# Antibody Fv substitutions at the surface of a Rhizobium DUF6894 protein

A phenylalanine set in a strongly acidic loop marks this site on the DUF6894 domain-containing protein of Rhizobium sp. BG4. The site also takes in a glutamate-rich helix and nearby strands. The target sequence may represent a single domain of the protein.

Target: MRYFFNVKSEAFDEIDKEGSDFPDVAAAHQEAVRSAREMVAELVLNDDRIDGMRYEIADEANEVVATVWFRDVLKLD

Starting antibody Fv: VH: EVKLVESGGGLVAPGGSLKLSCAASGFTFSDYAMSWVRQTPEKRLEWVAYISKSGRFTYYPDTVKGRFTISRDNAKNTLYLQMSSLKSEDTAIYYCIRNLLGDYYWGQGTTLTVSS VL: DVLMTQTPLSLPVSLGDQASISCRSSQTSSTPLMKRRLEWYLQKPGQSPKLLIYRASNRASGVPDRFSGSGSGTDFTLKISRVEAEDLGVYYCFQGLGPFLTFGGGTKLEIK

Co-folded model of the target and the binder:
């Protein structure tokens, strides 16, 4: 199944027009978590803000089926 | 046809101020976030400012934070960069950028020279 | 500071040569979703930078097929199969994440 990995925040939208194929939403969600960790690491090393950044994963019907908040991929506590 | 035309560059003494403008046409200006990127005499490209499509959110690298202010007037299709406390290292060609992943559109540039 | 490292800084060639330019992200690995943010630009003398390659490997409209982009992990490569005079200039790799734009240091492609 094809899923679209849009990056969203209050300040910007980056729409994934190509999409990627995964067996199910759980696999797509896991990939988004991995990618978000890489993006957060880059942002932290550049002293950049995260500012409510998230993946909104959409299906081919353009329905949002999962959300991964960049803040939530950090292990804090 | 998308056009971005920068203006307002020139020669300024250190510590001086200058305001750049970028006139946009050929697209719906208020639908896009905008950026300024500069090119140093050494040909390095450096991001210097970002503004959201509504103008509510702005971002700067530490090198210019507190000295540069990006703004926009969506009614006039114009992007601005107010620069103050200018240093010799601010000497560069300044490009206006329409932000879109895979389709960043660059203006023609306007040159700022900061020299005593 | 996390930068993209671009090599070589200067690449002298003869016309008709193959040329190869490397760009390395500061991270040790990159997911497929991160690779989609890698772009290549060419700046000819007196011009602004122009898009050559987006999403690491897709040629922009009007870009000849002698240009190709590839990438694995944090390492990305731009290749020119047969250099022509119109290809001379400075090449930049680029990644954008929302407001945050990061550029490689540039590679000057020039005649030997």
């Amino acid at each position: 199944m094809r899923y679209f990995f849009n990056v969203k925040s209050e300040a910007f939208d980056e729409i994934d027009k190509e999409g990627s194929d995964f067996p199910d939403v759980a696999a797509a969600h896991q990939e988004a978590v991995r990618s978000a960790r890489e993006m957060v690491a880059e942002l932290v090393l550049n002293d950049d803000r995260i500012d409510g950044m998230r993946y909104e994963i959409a299906d081919e019907a353009n329905e949002v089926v999962a959300t991964v908040w960049f803040r939530d991929v950090l292990k804090l506590d | 046809e998308v056009k971005l035309v920068e203006s307002g560059g020139g020669l300024v003494a250190p510590g001086g101020s200058l305001k750049l403008s970028c006139a946009a046409s050929g697209f719906t200006f208020s639908d896009y976030a905008m950026s300024w990127v500069r090119q140093t005499p050494e040909k390095r490209l450096e991001w210097v400012a970002y503004i959201s499509k509504s103008g509510r959110f702005t971002y700067y690298p530490d090198t210019v934070k507190g000295r540069f202010t990006i703004s926009r007037d969506n009614a006039k299709n114009t992007l601005y960069l107010q620069m103050s406390s200018l240093k010799s290292e601010d000497t560069a060609i300044y490009y206006c950028i329409r932000n879109l992943l895979g389709d960043y559109y660059w203006g023609q540039g306007t040159t700022l020279t900061v020299s005593s | 500071d996390v930068l993209m490292t671009q090599t070589p800084l200067s690449l002298p060639v003869s016309l008709g040569d193959q040329a190869s330019i490397s760009c390395r992200s500061s991270q040790t690995s990159s997911t497929p979703l991160m690779k989609r943010r890698l772009e290549w630009y060419l700046q000819k003398p007196g011009q602004s930078p122009k898009l050559l390659i987006y999403r690491a490997s897709n040629r922009a409209s009007g870009v000849p097929d002698r240009f190709s982009g590839s990438g694995s992990g944090t390492d990305f490569t731009l290749k020119i199969s047969r250099v022509e005079a119109e290809d001379l200039g400075v090449y930049y790799c680029f990644q954008g994440l929302g407001p945050f734009l990061t550029f490689g240091g540039g590679t000057k492609l020039e005649i030997k």

All structures and binding outcomes here are computed predictions, not measurements. The prefixes H: and L: mark the Fv heavy and light chains, each numbered sequentially, and unprefixed residues belong to the target.

In the starting model, CDR-H2 and CDR-L3 meet the loop around Phe12, while L:Arg36, L:Arg37 and L:Arg55 pair with Glu14, Asp16 and Glu18. CDR-L1 also lies against the helix, where L:Leu33 reaches Phe5 and Tyr55 on the strands. Each mutant is made from, and compared with, the best design so far.

## L:P99A

L:Pro99 in CDR-L3 packs against Phe12. With alanine in its place, predicted binding is essentially unchanged, and the starting design is retained. Alanine still touches Phe12, so a small nonpolar side chain appears sufficient. The neighboring L:Gly98 loses its backbone hydrogen bond to Glu14, while L:Thr28 and L:Ser30 gain contacts with Glu38.

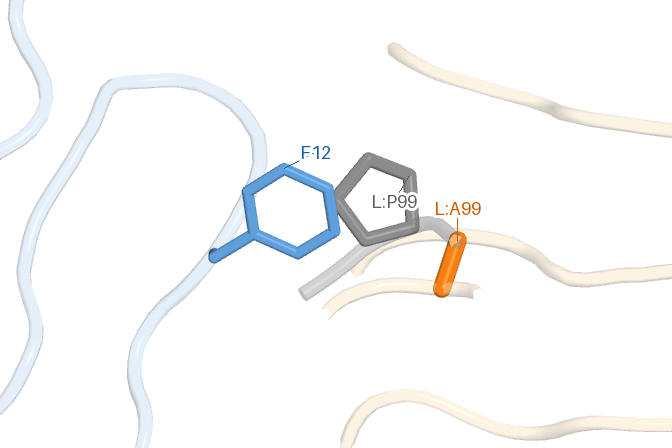
L:P99A beside Phe12, with the old side chain in gray, the new one in orange and target residues in blue. Here and below, any dashes link polar atoms that lie close in one sampled model; a bond that most other predictions lack is treated as absent in the text.

## L:R37W

L:Arg37 in CDR-L1 forms a salt bridge with Glu14. The tryptophan mutant is a far poorer predicted binder and is dropped. The complex cannot be modeled with confidence, so no new contacts can be assigned. Loss of the charge pair is a plausible cause, and the rigid indole may also fit badly.

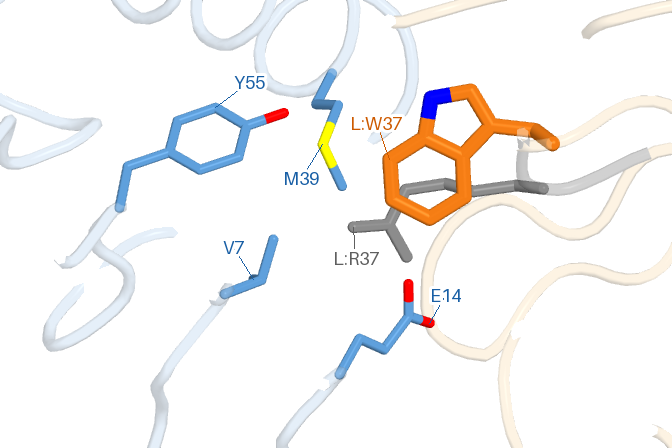
L:R37W with Val7, Glu14, Met39 and Tyr55.

## L:S29L

L:Ser29 in CDR-L1 only grazes Glu38. Leucine improves predicted binding, and this mutant becomes the best design so far. The leucine has no persistent contact with the target. Elsewhere, H:Leu100 gains contact with Lys17, L:Met34 with Ser35, and the L:Val2 backbone hydrogen-bonds to Glu42, while L:Phe100 leaves Leu43. The benefit may be indirect, through a change in loop shape or seating.

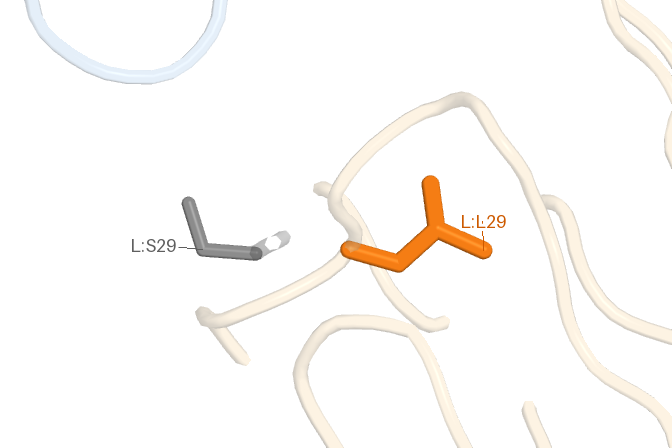
L:S29L, with the old binder overlaid on the new pose and no target residue near enough to draw.

## L:R55K

L:Arg55 in CDR-L2 forms salt bridges with Asp16 and Glu18, packs against Glu18 and hydrogen-bonds to Ser20. Predicted binding holds level with lysine, and arginine stays. Lysine keeps the Glu18 interactions but gives up Asp16 and Ser20. A positive charge near Glu18 may be enough, without the wider hydrogen bonding of a guanidinium group.

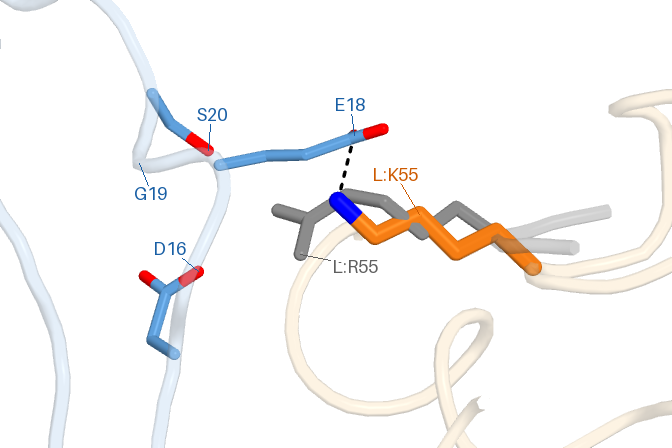
L:R55K with Asp16, Glu18, Gly19 and Ser20.

## L:R37I

In the best design so far, L:Arg37 lies against Met39 as well as pairing with Glu14. Isoleucine reduces predicted binding and is not kept. It makes no lasting target contact. Shorter and uncharged, it apparently replaces neither the salt bridge nor the packing of arginine's long stem.

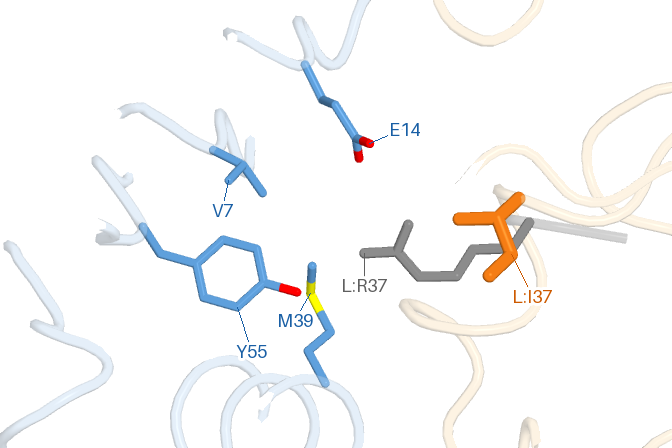
L:R37I with Val7, Glu14, Met39 and Tyr55.

## L:Y50G in the heavy chain

H:Tyr50 in CDR-H2 hydrogen-bonds to the backbone of Ala11. Replacing it with glycine leaves predicted binding about the same, and tyrosine is retained. Glycine makes no steady contact, but H:Ser52 now touches Ala11 and H:Leu100 shifts from Lys17 to Ile15. The contacts of H:Tyr59 with Ala11 and L:Val2 with Glu42 disappear. The tyrosine seems dispensable, perhaps because the interface can resettle around the gap.

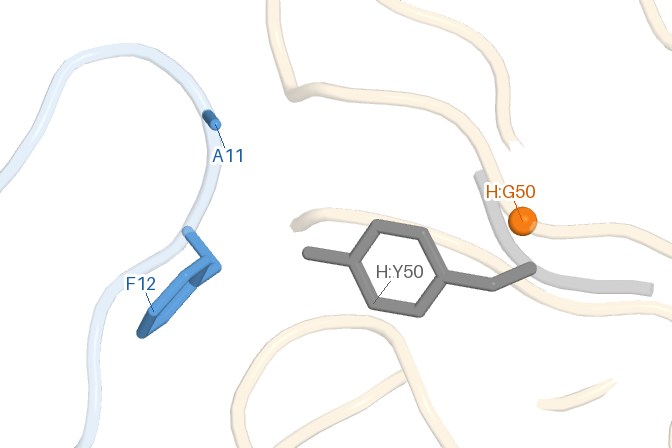
H:Y50G with Ala11 and Phe12.

## L:R37A

Alanine trims L:Arg37 to a methyl group, removing the atoms that meet Glu14 and Met39. Predicted binding is sharply reduced, and arginine stays. No reliable bound arrangement emerges. Since small, branched and aromatic replacements all fare worse, crowding cannot be the whole explanation, and arginine's combination of charge and reach probably matters.

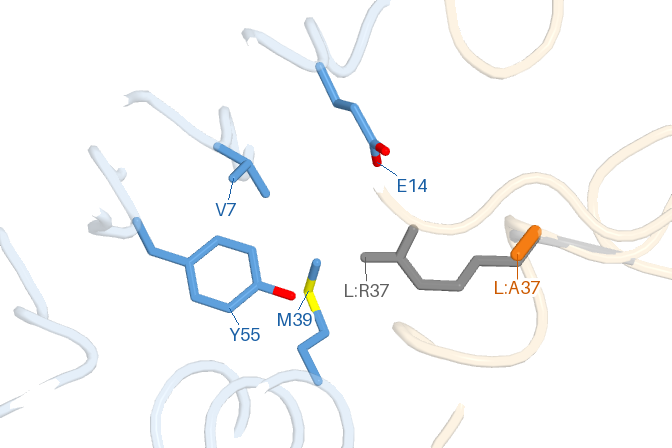
L:R37A with Val7, Glu14, Met39 and Tyr55.

## L:G98K

L:Gly98 in CDR-L3 hydrogen-bonds to Glu14 through its backbone. The lysine mutant is a much poorer predicted binder and is set aside. Its placement on the target is too uncertain to interpret. Although lysine complements the acidic loop in charge, this close backbone approach may leave no room for it, or may need a conformation that favors glycine.

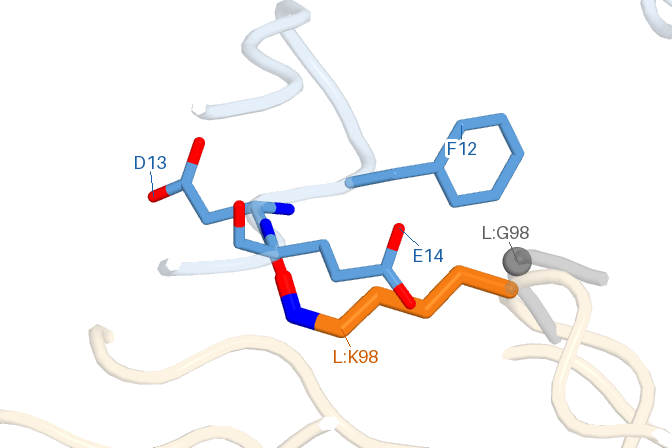
L:G98K with Phe12, Asp13 and Glu14.

## L:Y54L

The framework residue L:Tyr54 makes only marginal contact with Glu18. Leucine yields a comparable predicted binder and is not adopted. It has no stable contact of its own, consistent with a peripheral position. H:Tyr50 trades its Ala11 hydrogen bond for packing against Phe12, L:Thr31 moves from Glu31 to hydrogen-bond with Ser35, and L:Ser26 gains a hydrogen bond to Glu42.

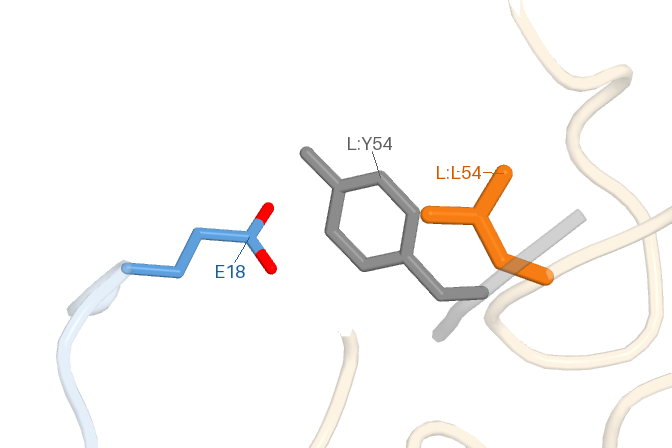
L:Y54L beside Glu18.

## L:P99M

Methionine introduces a longer, flexible side chain where L:Pro99 rests against Phe12. Predicted binding is reduced, so proline remains. Methionine still meets Phe12, and the contacts alone do not explain the decline. Given that alanine is tolerated, the position may favor a compact residue.

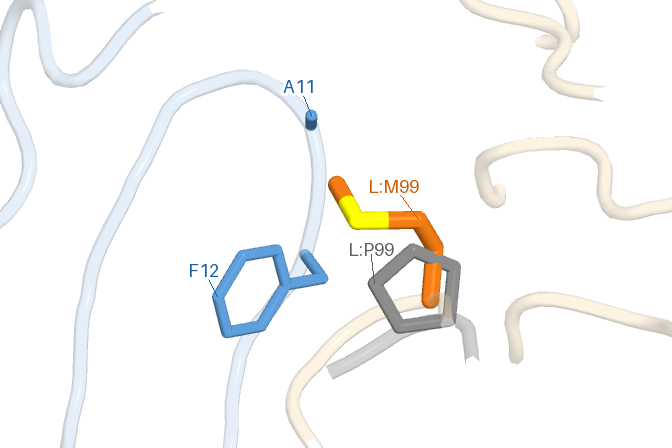
L:P99M with Ala11 and Phe12.

## H:L101G

H:Leu101 in CDR-H3 lightly brushes Glu14 and Ile15. Glycine leaves predicted binding roughly unchanged and is not carried forward. Its backbone hydrogen-bonds to the backbones of Asp13 and Ile15. H:Arg56 gains a salt bridge with Glu10, H:Leu100 moves from Lys17 to Ile15, and H:Asp103 takes up contact with Lys17. The added flexibility of glycine may offset what these new interactions offer.

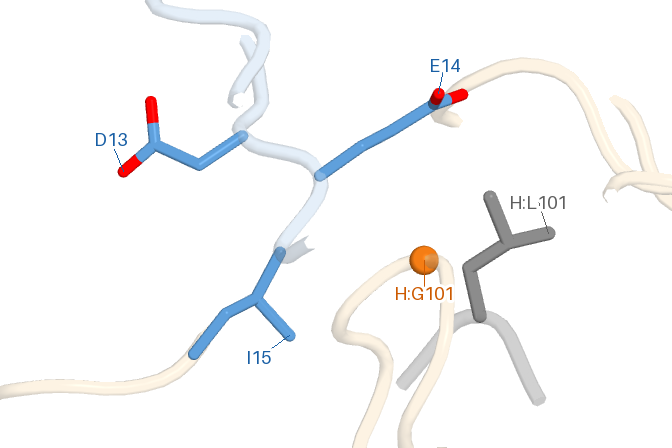
H:L101G with Asp13, Glu14 and Ile15.

## L:T31M

L:Thr31 in CDR-L1 hydrogen-bonds to Glu31 and packs against both Glu31 and Arg34 on the helix. The methionine mutant is a poorer predicted binder and is discarded. Methionine keeps only the Arg34 contact, although L:Pro32 now touches Glu31. Hydrogen bonds are also lost between H:Tyr50 and Ala11, L:Val2 and Glu42, and L:Arg36 and Phe5. Threonine's small size and hydroxyl group probably help seat the loop on this polar surface.

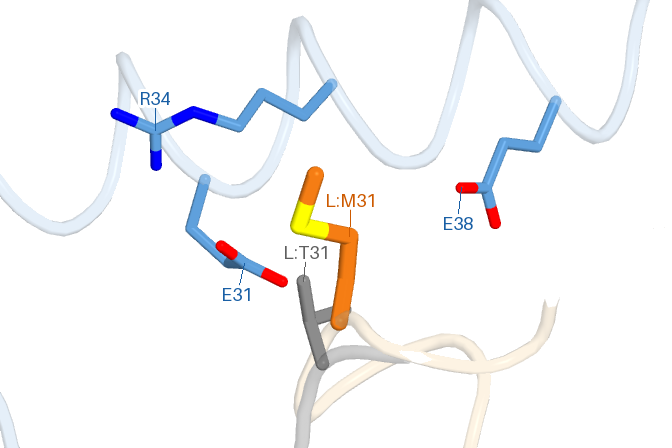
L:T31M with Glu31, Arg34 and Glu38.

## H:Y50K

Lysine replaces H:Tyr50, the hydrogen-bond partner of the Ala11 backbone. Predicted binding is greatly reduced, and tyrosine stays. The model offers no dependable pose for this mutant. Because glycine is tolerated, loss of the ring is an unlikely explanation. A charge next to the nonpolar Ala11 and Phe12 is more plausibly the problem.

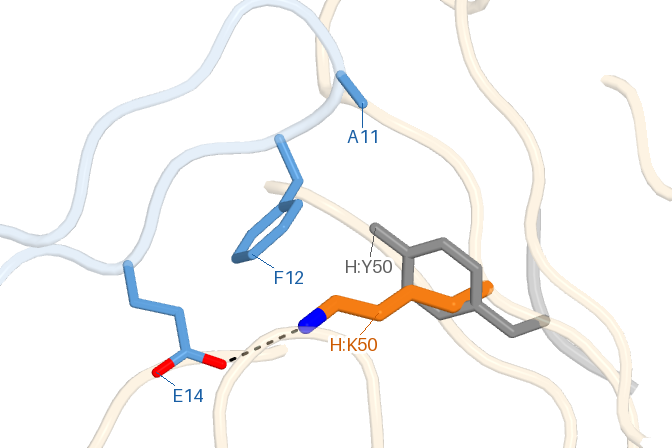
H:Y50K with Ala11, Phe12 and Glu14.

## L:F100R

In the best design so far, L:Phe100 of CDR-L3 lies against Asn46 and Asp48, at the end of the helix. Arginine gives a better predicted binder and is carried forward alongside L:S29L. It keeps the Asn46 contact and forms a salt bridge with Asp48, while H:Tyr50 exchanges its Ala11 hydrogen bond for packing against Phe12. The gain likely comes from giving the carboxylate a charged partner in place of a nonpolar ring.

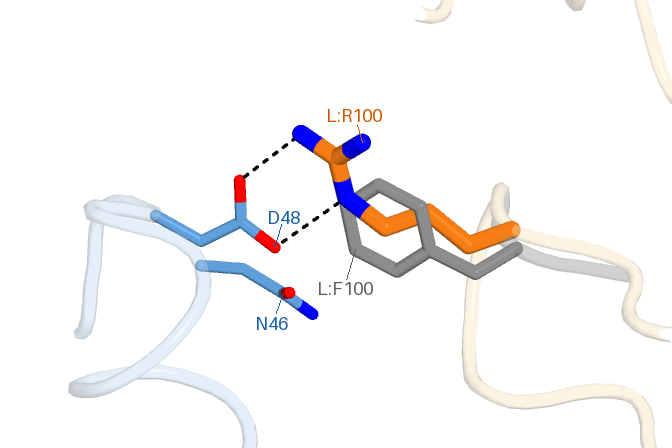
L:F100R with Asn46 and Asp48.

## L:T31M in the L:S29L + L:F100R background

With L:Arg100 in place, L:Thr31 still hydrogen-bonds to Glu31 and packs against Glu31 and Arg34. Methionine markedly reduces predicted binding, and threonine is retained. The longer side chain spreads over Glu31, Arg34, Ser35 and Glu38 but does not replace the hydrogen bond. That bond is missing in both backgrounds, which suggests that broader contact cannot make up for a poor polar match.

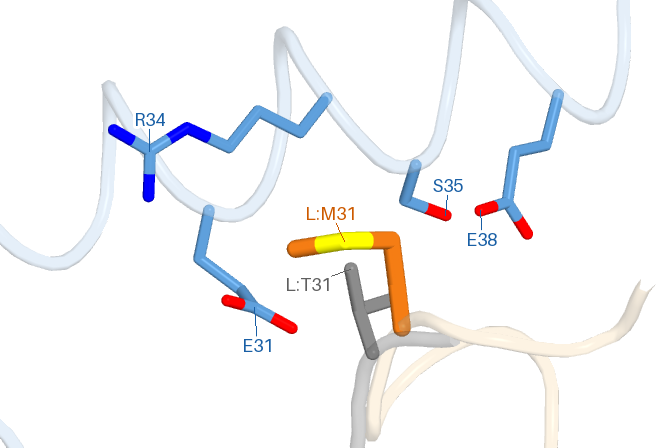
L:T31M with Glu31, Arg34, Ser35 and Glu38.

## L:R100S

L:Arg100 packs against Asn46 and pairs with Asp48. The serine mutant is a far poorer predicted binder, so arginine stays. Serine keeps no regular contact with the target. The L:Asp1 backbone loses its hydrogen bond to Glu42, and L:Thr31 gives up packing against Glu31 while gaining a backbone hydrogen bond to Glu38. Polarity alone seems insufficient, as the position appears to reward both length and positive charge.

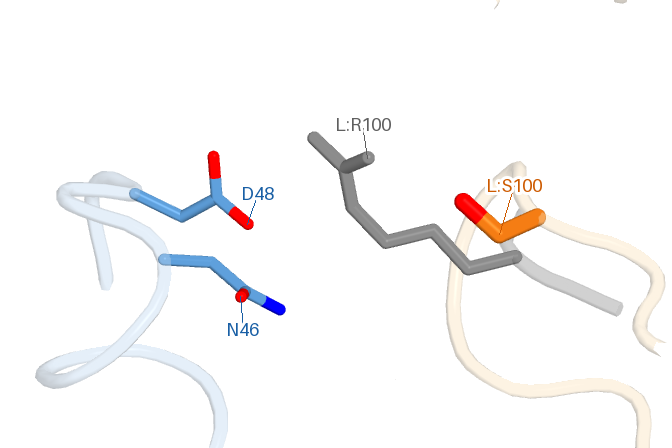
L:R100S with Asn46 and Asp48.

## The resulting design

The best design overall is L:S29L + L:F100R. It is a far better predicted binder than the starting Fv, and its interface is modeled with moderate confidence.

Final Fv: VH: EVKLVESGGGLVAPGGSLKLSCAASGFTFSDYAMSWVRQTPEKRLEWVAYISKSGRFTYYPDTVKGRFTISRDNAKNTLYLQMSSLKSEDTAIYYCIRNLLGDYYWGQGTTLTVSS VL: DVLMTQTPLSLPVSLGDQASISCRSSQTLSTPLMKRRLEWYLQKPGQSPKLLIYRASNRASGVPDRFSGSGSGTDFTLKISRVEAEDLGVYYCFQGLGPRLTFGGGTKLEIK

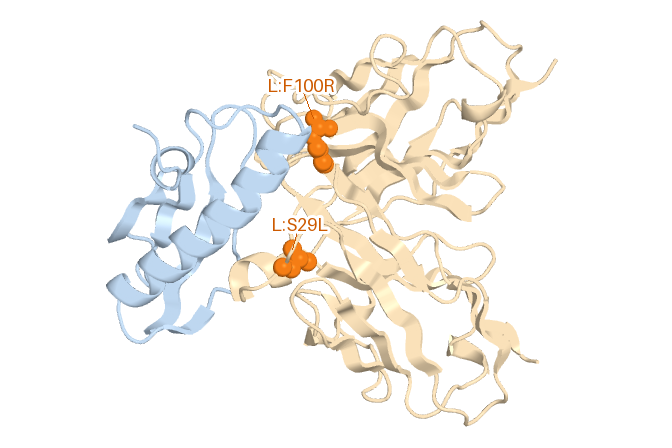
The whole final complex, with the target in pale blue, the binder in pale orange and the side chains that differ from the start as orange spheres.

## What this target wants from a binder

The predictions favor long, positively charged side chains placed at particular carboxylates. L:Arg37 pairs with Glu14, lies against Met39 and, in the final model, hydrogen-bonds to Tyr55. L:Arg100 reaches Asp48 across Asn46. Near Glu18, either arginine or lysine serves at L:55.

Along the helix, the models favor the small, hydrogen-bonding L:Thr31 beside Glu31, and leucine over serine at L:29, apparently for indirect reasons. L:Leu33 against Phe5 and Tyr55, L:Met34 against Met39, and L:Arg36 with Asp16 also form part of the modeled interface, though none was substituted. Near Phe12, the predictions favor glycine at L:98 and a compact proline or alanine at L:99. H:Tyr50, H:Leu101 and L:Tyr54 each tolerate a smaller, uncharged replacement without predicted gain.

The changes to avoid are uncharged residues at L:37, a short side chain at L:100, and methionine at L:31 or L:99. Lysine at L:98 or H:50 is also strongly disfavored: even on this acidic target, added positive charge is predicted to help only where it has room and a suitable partner.